The binder, a nanobody, covers a β-sheet face of a CNP1-like family protein from Tepidimonas, where aromatic and aliphatic side chains are bordered by charged residues and a short helix. All structures and outcomes here are computed predictions, and real binding may differ.

Target sequence: MPFVVSVNSQLRFGVDPASVTLGPDGVIRYVIVAQSASGALNAWYEGLRCTTAQVKTYAHWNPGPPGEWRPNPGAEWRNLGGEFASRPAVALARNGFCDGPTPNGRPADMLRALRVGKPER

Starting binder: QVQLQESGGGLVQPGGSLRLSCAASGRTFGSLSMSWFRQAPGKEREFVAVAFLFEGITFYADSVQGRFTVSRDDAKNTVYLQMNSLKPEDTAVYYCAIDRPITDDEIVRYWGQGTQVTVSA

Predicted complex (target, then binder):
Amino acid sequence: MPFVVSVNSQLRFGVDPASVTLGPDGVIRYVIVAQSASGALNAWYEGLRCTTAQVKTYAHWNPGPPGEWRPNPGAEWRNLGGEFASRPAVALARNGFCDGPTPNGRPADMLRALRVGKPER
Amino acid sequence: QVQLQESGGGLVQPGGSLRLSCAASGRTFGSLSMSWFRQAPGKEREFVAVAFLFEGITFYADSVQGRFTVSRDDAKNTVYLQMNSLKPEDTAVYYCAIDRPITDDEIVRYWGQGTQVTVSA
């Protein structure tokens, strides 16, 4: 599912709908994919915590041999408003995944909101 | 648990085509990616392709780029590998794999049983 991060961005972002979960810990987890104008592709696995406005990157896809997810153990929660915040996570939180300080319903509701209420910020 | 079943292998002439299928069942929700690997006799298992469940986001090994296409049918929970312009070097057992998070710091890869592809005159 494509979504807009910035109208001036050279990157195309998408969230993998089948990856989106809401855990009993209140964390929304998902895979983001980004494609540059040159065609370079990146994928990473994130958690978004609406209640604290924080994001954590759990793993990155490594396309080199053998082709695998590389976990990021010891990764820290980062504030969405911080200088080094994930801009895709901010866009997801604002445009579908969060309803203020709470998760926006179930994953299906979040994805529906991201698609329907979109996406000019 | 996740179970993967490959099908569609067989004997084909050089230059021919085959379409492999991988049906996923069980706990597939929240998976990060699905991918194809292959193993020729006496060789290590090698990466072939990965499909993220976002349309148009795929990675291929250099040896199959332009000849193989990975795709998905979300309704059937099935990933496909369309193999065109097959060469004798493509002869191998082809495996489907799915990557799932077990903890925030641990990702586990589950394998199918494999399907044989033989390319010979």

Residues are numbered sequentially along each chain, not by an antibody scheme. Each candidate is made from the incumbent, the best design so far.

## Candidate 1

F52G/R109K removes a CDR2 ring lying against target V33, A43, W61 and W69, and a CDR3 arginine hydrogen-bonded to the backbone of target G67. The result is predicted to grip less firmly than the incumbent, which stays. G52 only grazes target D16, K109 has no steady partner, and binder S33 stops packing against target W69. Lost hydrophobic burial is a likely cause, though neither replacement is isolated.

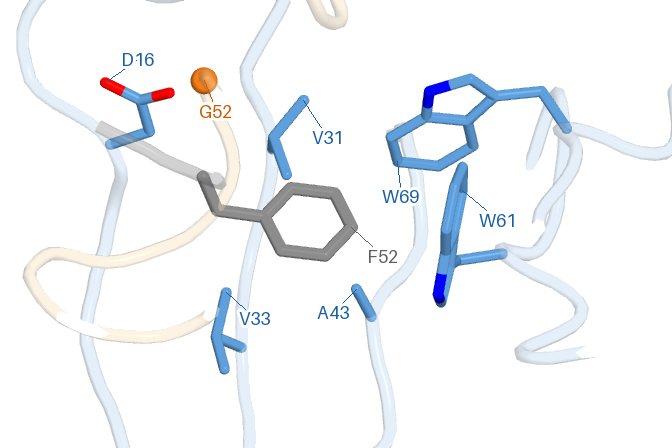
F52G, with the old side chain in gray, the new residue in orange and target residues including V33, W61 and W69 in blue. Here and below, any dashes link polar atoms that lie close in one sampled model; some don't hold up in repeat predictions, and the text doesn't count them.

## Candidate 2

F29K/S33A/F52Y/P101V alters the F52 ring, S33's hydrogen bond to target W69, and the contacts of F29 and P101 with target T21 and Y45. It produces a large loss in predicted binding and is dropped. The binder cannot be placed reliably, so no contacts explain the loss.

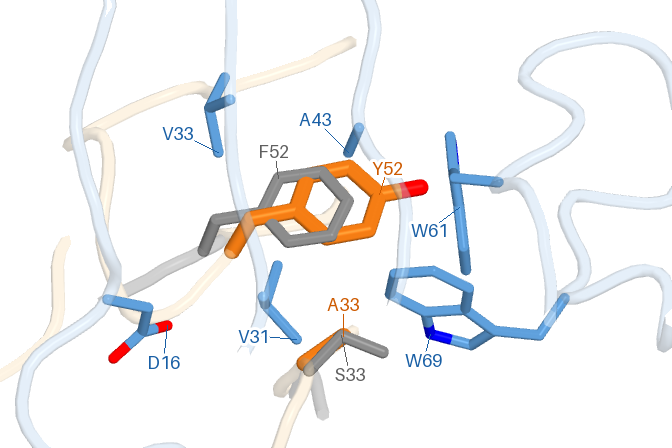
F52Y/S33A laid onto the incumbent's pose, near target V33, W61 and W69.

## Candidate 3

F29E/D104I replaces the ring on target T21 and an aspartate that pairs with target R29 and touches Y58. Predicted verdict: about neutral, and the incumbent stays. E29 brushes target A18, while I104 rests against target R29 and Y58. The salt bridge seems dispensable, perhaps because packing compensates.

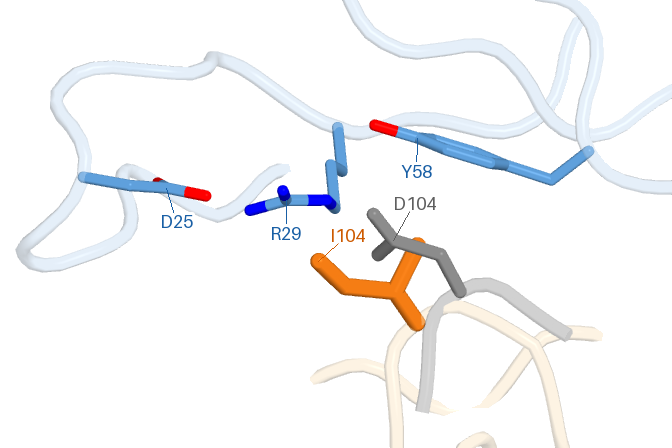
D104I beside target D25, R29 and Y58.

## Candidate 4

L32F/F52W/F59Y/D105L enlarges L32 (on target V31, Y45 and W69), F52, and F59 (on target L41, W61 and P63), and removes a charge beside target P73. For predicted binding, the set is strongly detrimental and is discarded. No dependable pose emerges; larger rings may crowd the hydrophobic face.

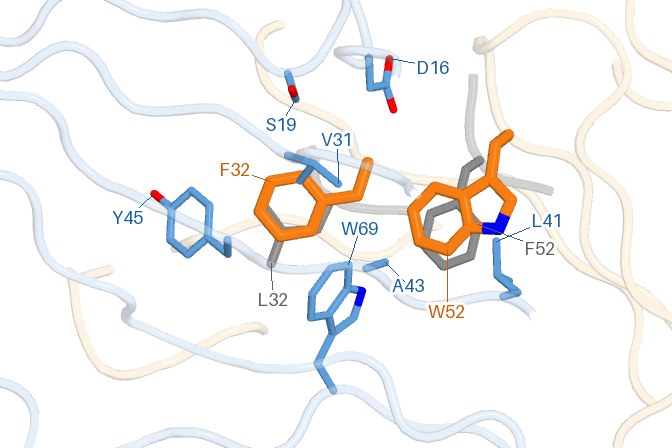
F52W/L32F among target V31, A43, Y45 and W69.

## Candidate 5

F29M/G30P/L32Q/V50T changes three CDR1 residues, including G30, whose backbone bonds to that of target A18, plus V50 on target W61. These replacements greatly weaken modelled binding and are not kept. The binder's position is uncertain, but proline could distort the loop, and glutamine may suit leucine's nonpolar surroundings poorly.

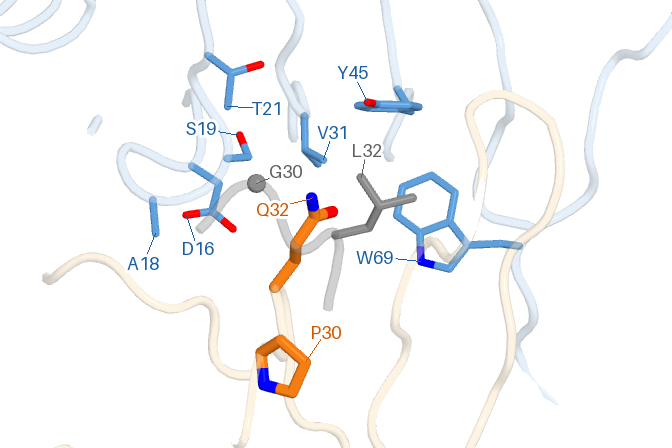
L32Q/G30P near target A18, V31, Y45 and W69.

## Candidate 6

F29A/F59V trims two rings, one on target T21 and one across target L41, W61 and P63. What it produces is roughly unaltered predicted binding, so the incumbent stands. A29 skims target A18, and V59 retains only target L41. Neither ring appears essential.

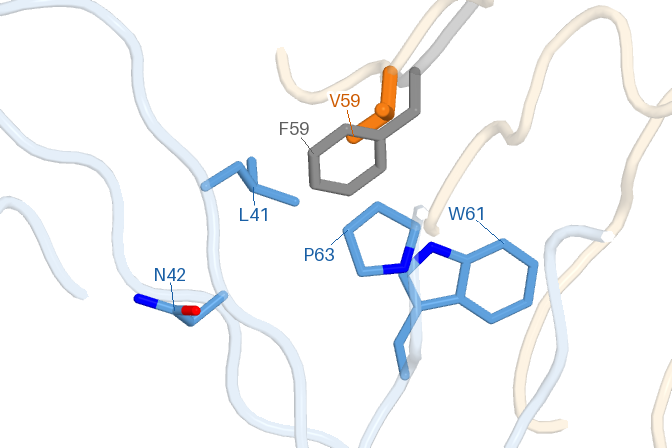
F59V with target L41, W61 and P63.

## Candidate 7

F29T/S33L/F54Y/P101L changes the residues on target T21, W69 and Y45, along with F54 on target P2 and G14. It yields a binder expected to hold far less firmly than the incumbent, and is set aside. With no trustworthy pose, replacing the small, hydrogen-bonding S33 is only one possible cause.

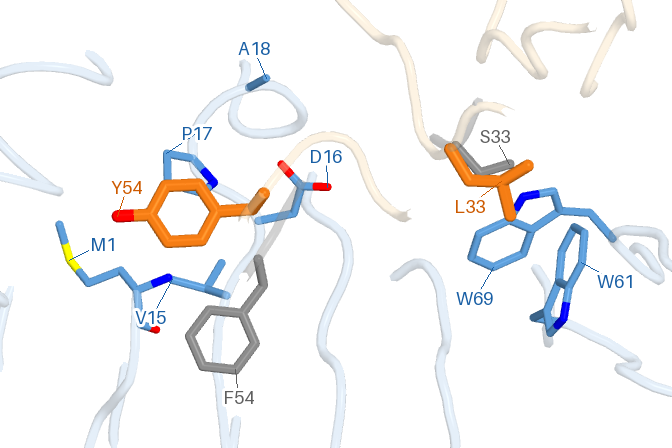
F54Y/S33L overlaid on the incumbent's pose, with target V15, D16, W61 and W69.

## Candidate 8

L53T/I107L replaces the side chains resting on target D16 and W69, respectively. Introduced into the incumbent, it brings a large computed loss in binding and is dropped. T53 still meets target D16, and L107 keeps target W69 while adding P71. These contacts do not explain the loss.

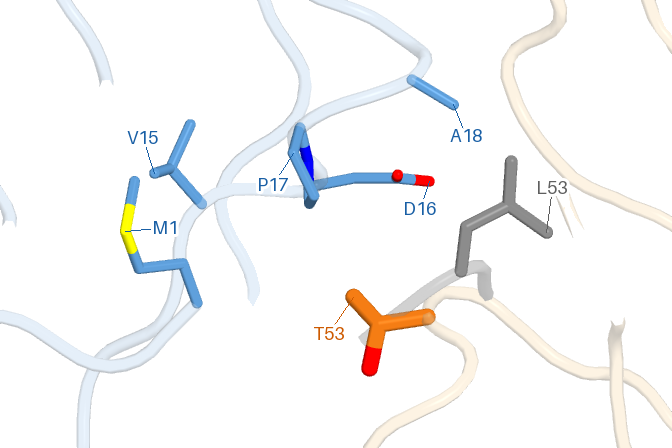
L53T near target D16, P17 and A18.

## Candidate 9

V50I/D99G enlarges the valine on target W61 and removes the side chain on target W69. Predicted verdict: a large loss, not carried forward. The complex has no reliable arrangement; crowding at one tryptophan or a looser CDR3 at the other could contribute.

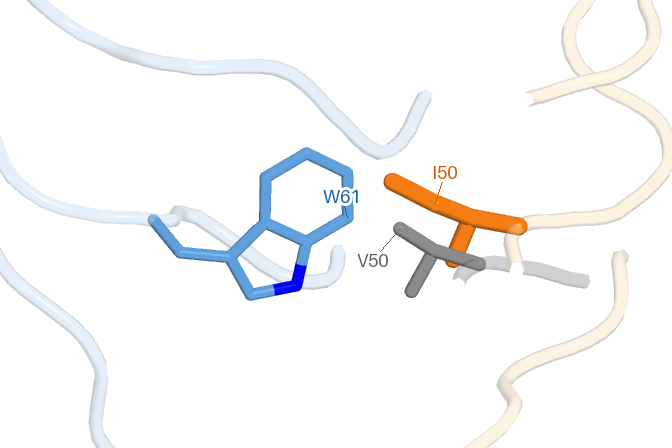
V50I beside target W61.

## Candidate 10

S31D/F52V puts a charge where serine grazes target A18 and S19, and shrinks the ring between the target tryptophans. As far as modelled binding goes, the pair is highly detrimental and is discarded. Placement is uncertain, though valine plausibly cannot fill phenylalanine's space.

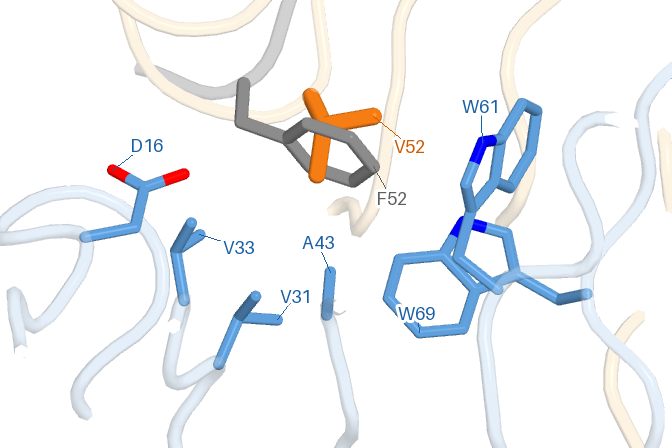
F52V among target V33, A43, W61 and W69.

## Candidate 11

P101R/I107N makes polar two CDR3 residues lying on target Y45 and W69. This sharply weakens predicted binding, and the incumbent remains. New contacts cannot be assigned, but those aromatic rings may prefer nonpolar cover.

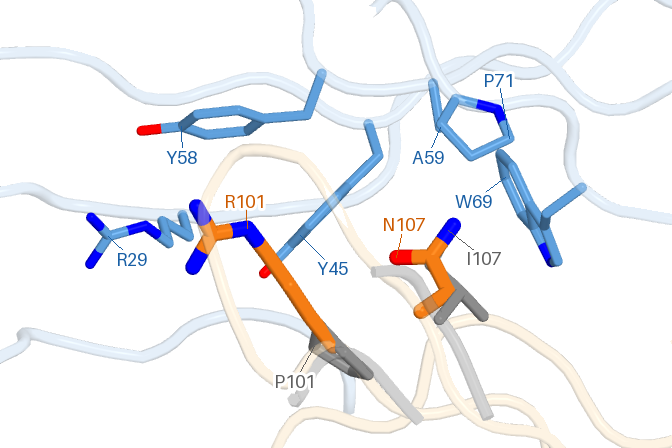
P101R/I107N near target Y45, Y58 and W69.

## Candidate 12

G30Y/L32M/F52L/L53I changes the glycine bonded to target A18, two hydrophobic partners of target W69, and the leucine on target D16. What follows is much weaker computed binding, so none is kept. No credible pose is available to suggest which replacement matters.

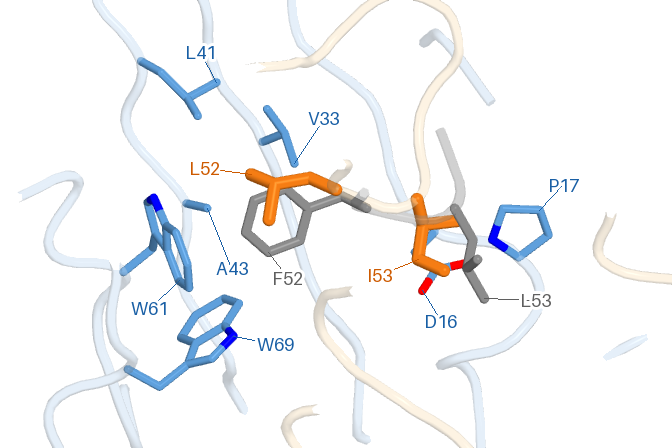
F52L/L53I with target D16, V33, W61 and W69.

## Candidate 13

G30S/L32N adds a side chain beside target A18 and an amide where leucine meets target V31, Y45 and W69. The binder is predicted to grip far less firmly than the incumbent, still the starting design. Its pose is unresolved. As in candidate 5, both positions change together, so loop strain and lost hydrophobic contact remain competing explanations.

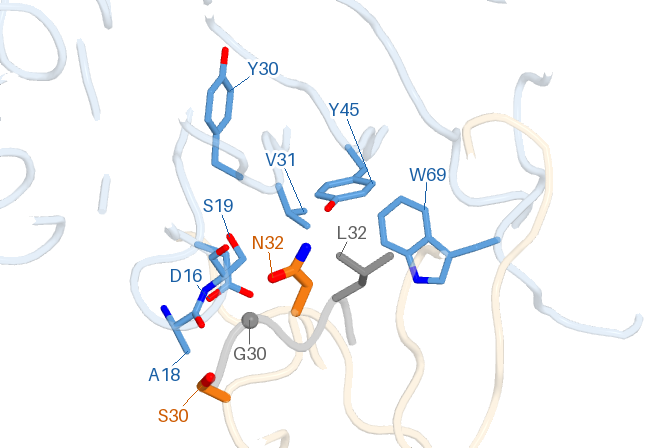
L32N/G30S laid onto the incumbent's pose, near target A18, V31, Y45 and W69.

## Candidate 14

F29S/L53S swaps the hydrophobic residues on target T21 and D16 for serines. It produces a gain in predicted binding and becomes the incumbent. S29 lightly touches target A18 and T21, while S53 hydrogen-bonds to target D16 through both backbone and side chain. A small donor probably suits that aspartate better than leucine does. Threonine in candidate 8 makes no such bonds, so a hydroxyl alone seems insufficient, although neither replacement at 53 is tested singly.

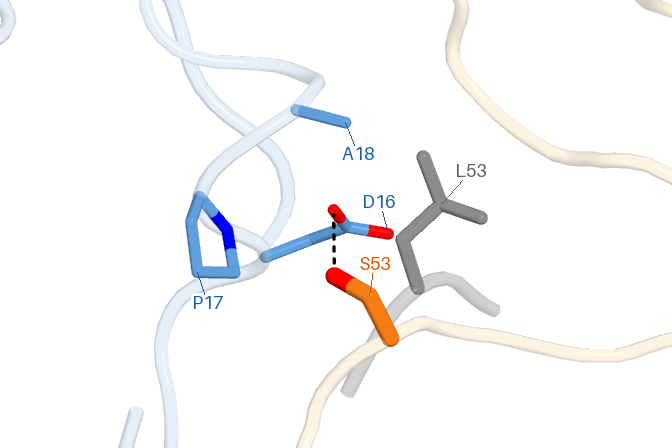
L53S beside target D16, P17 and A18.

## Candidate 15

E106D/R109K shortens a glutamate with no steady target contact and replaces the arginine bonded to target G67. Predicted verdict: a gain, and a new incumbent. Neither new residue engages the target steadily, but CDR2 shifts. Binder S53 trades its side-chain bond to target D16 for contact with A18. Binder F54 leaves target M1 and P2, gaining V15 and a backbone hydrogen bond to D16. The benefit may therefore be indirect. Since R109K is tolerated here, F52G looks the likelier cause of the loss in candidate 1.

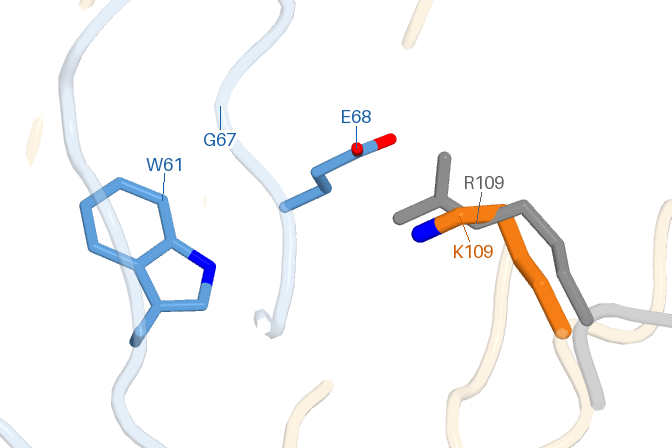
R109K with target W61, G67 and E68.

## Candidate 16

F54K/F59W replaces the ring lying along target F13 to D16 and enlarges the one on target L41, W61 and P63. For expected binding, the pair is very detrimental and is not kept. K54 finds no lasting contact, W59 lacks target W61, and binder S53 loses its backbone bond to target D16. A new salt bridge from binder R72 to that aspartate evidently does not compensate. Candidate 6 also gives up the W61 contact without clear cost, which points tentatively to position 54.

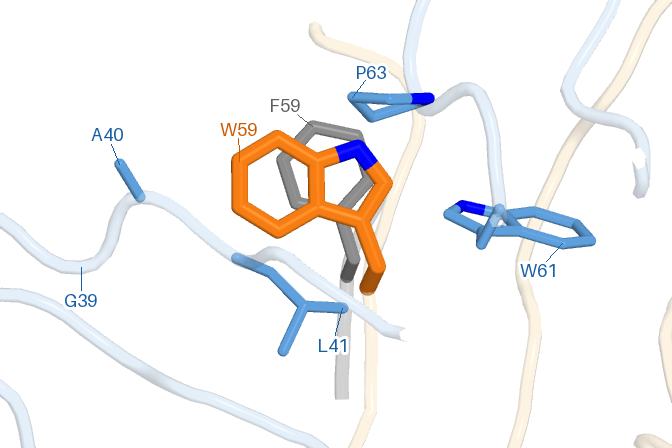
F59W near target L41, W61 and P63.

## Candidate 17

S31T/R100L/T103G/D104Q changes the serine skimming target A18 and S19, two CDR3 residues without steady contacts, and D104, which pairs with target R29 but sits near the like charge of target D25. What it produces is tighter predicted binding, and all four are carried forward.

T31 takes over from binder G30 in bonding to the backbone of target A18. Q104 lies against target D25 and makes a backbone hydrogen bond to R29, while L100 and G103 remain unengaged. Binder D105 gains a salt bridge with target K56 and a hydrogen bond to Y58, though binder S33 and P101 lose their packing on target W69 and Y45. Relieved repulsion and a resettled CDR3 may help together, since removing the charge in candidate 3 brings no gain.

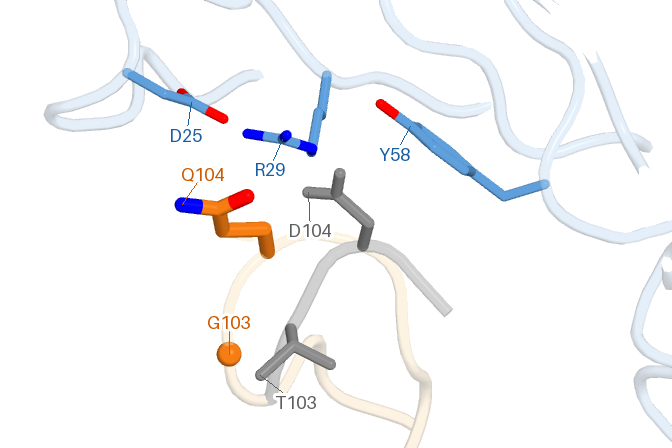
D104Q/T103G beside target D25, R29 and Y58.

## Candidate 18

G30H/I57W enlarges a glycine now grazing target A18, S19 and T21, and an isoleucine on target R12, V33 and Q35. It yields a binder modelled to hold far less firmly than the incumbent, and is dropped. H30 bonds to the backbone of target A18 and touches T21, and W57 spreads onto target F13, G14 and A34. However, binder T31 loses its bond to target A18, and binder S53 and F54 lose target P17 and F13. The added bulk may displace better interactions.

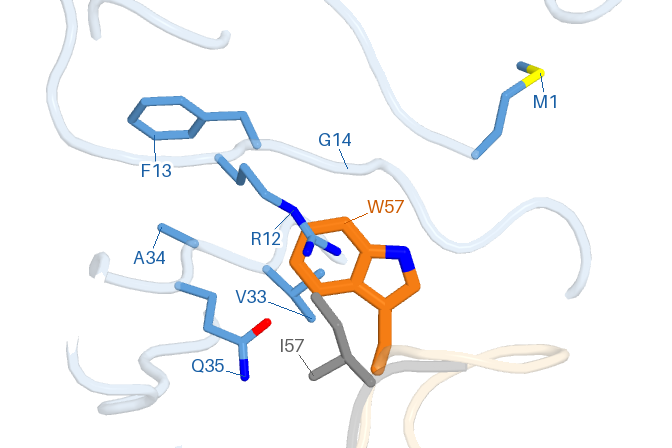
I57W among target R12, F13, V33 and Q35.

## What the predictions favor

The best design is candidate 17, predicted to bind far better than the start. It carries F29S/S31T/L53S/R100L/T103G/D104Q/E106D/R109K.

Final binder: QVQLQESGGGLVQPGGSLRLSCAASGRTSGTLSMSWFRQAPGKEREFVAVAFSFEGITFYADSVQGRFTVSRDDAKNTVYLQMNSLKPEDTAVYYCAIDLPIGQDDIVKYWGQGTQVTVSA

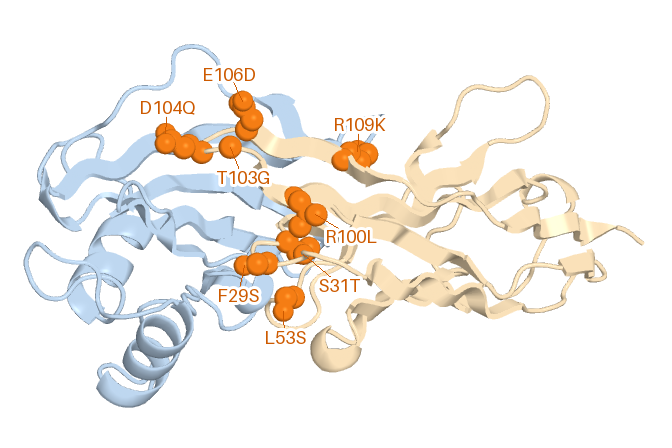
The final complex, with the target pale blue, the binder pale orange and side chains that differ from the start as orange spheres.

The predictions favor a closely fitted hydrophobic center: binder L32, V50, F52 and I107 over target V31, V33, Y45, W61 and W69, with a small S33 hydrogen-bonding to that last tryptophan. Every candidate altering these binder positions fares worse, although always with other replacements present. Nearby, they favor an aromatic F54 along target R12 to D16 and a moderately sized I57.

At the rim, the preference is for polar residues: binder S53 by target D16, T31 with its backbone bonded to target A18, an uncharged Q104 beside target D25, and an acidic D105 reaching target R29 and K56. Binder positions 29 and 59 appear able to do without their rings. The changes to avoid are resizing F52, substituting G30, and putting polar or charged side chains at 32, 54 or 107, as is adding bulk that wins contacts at its neighbors' expense.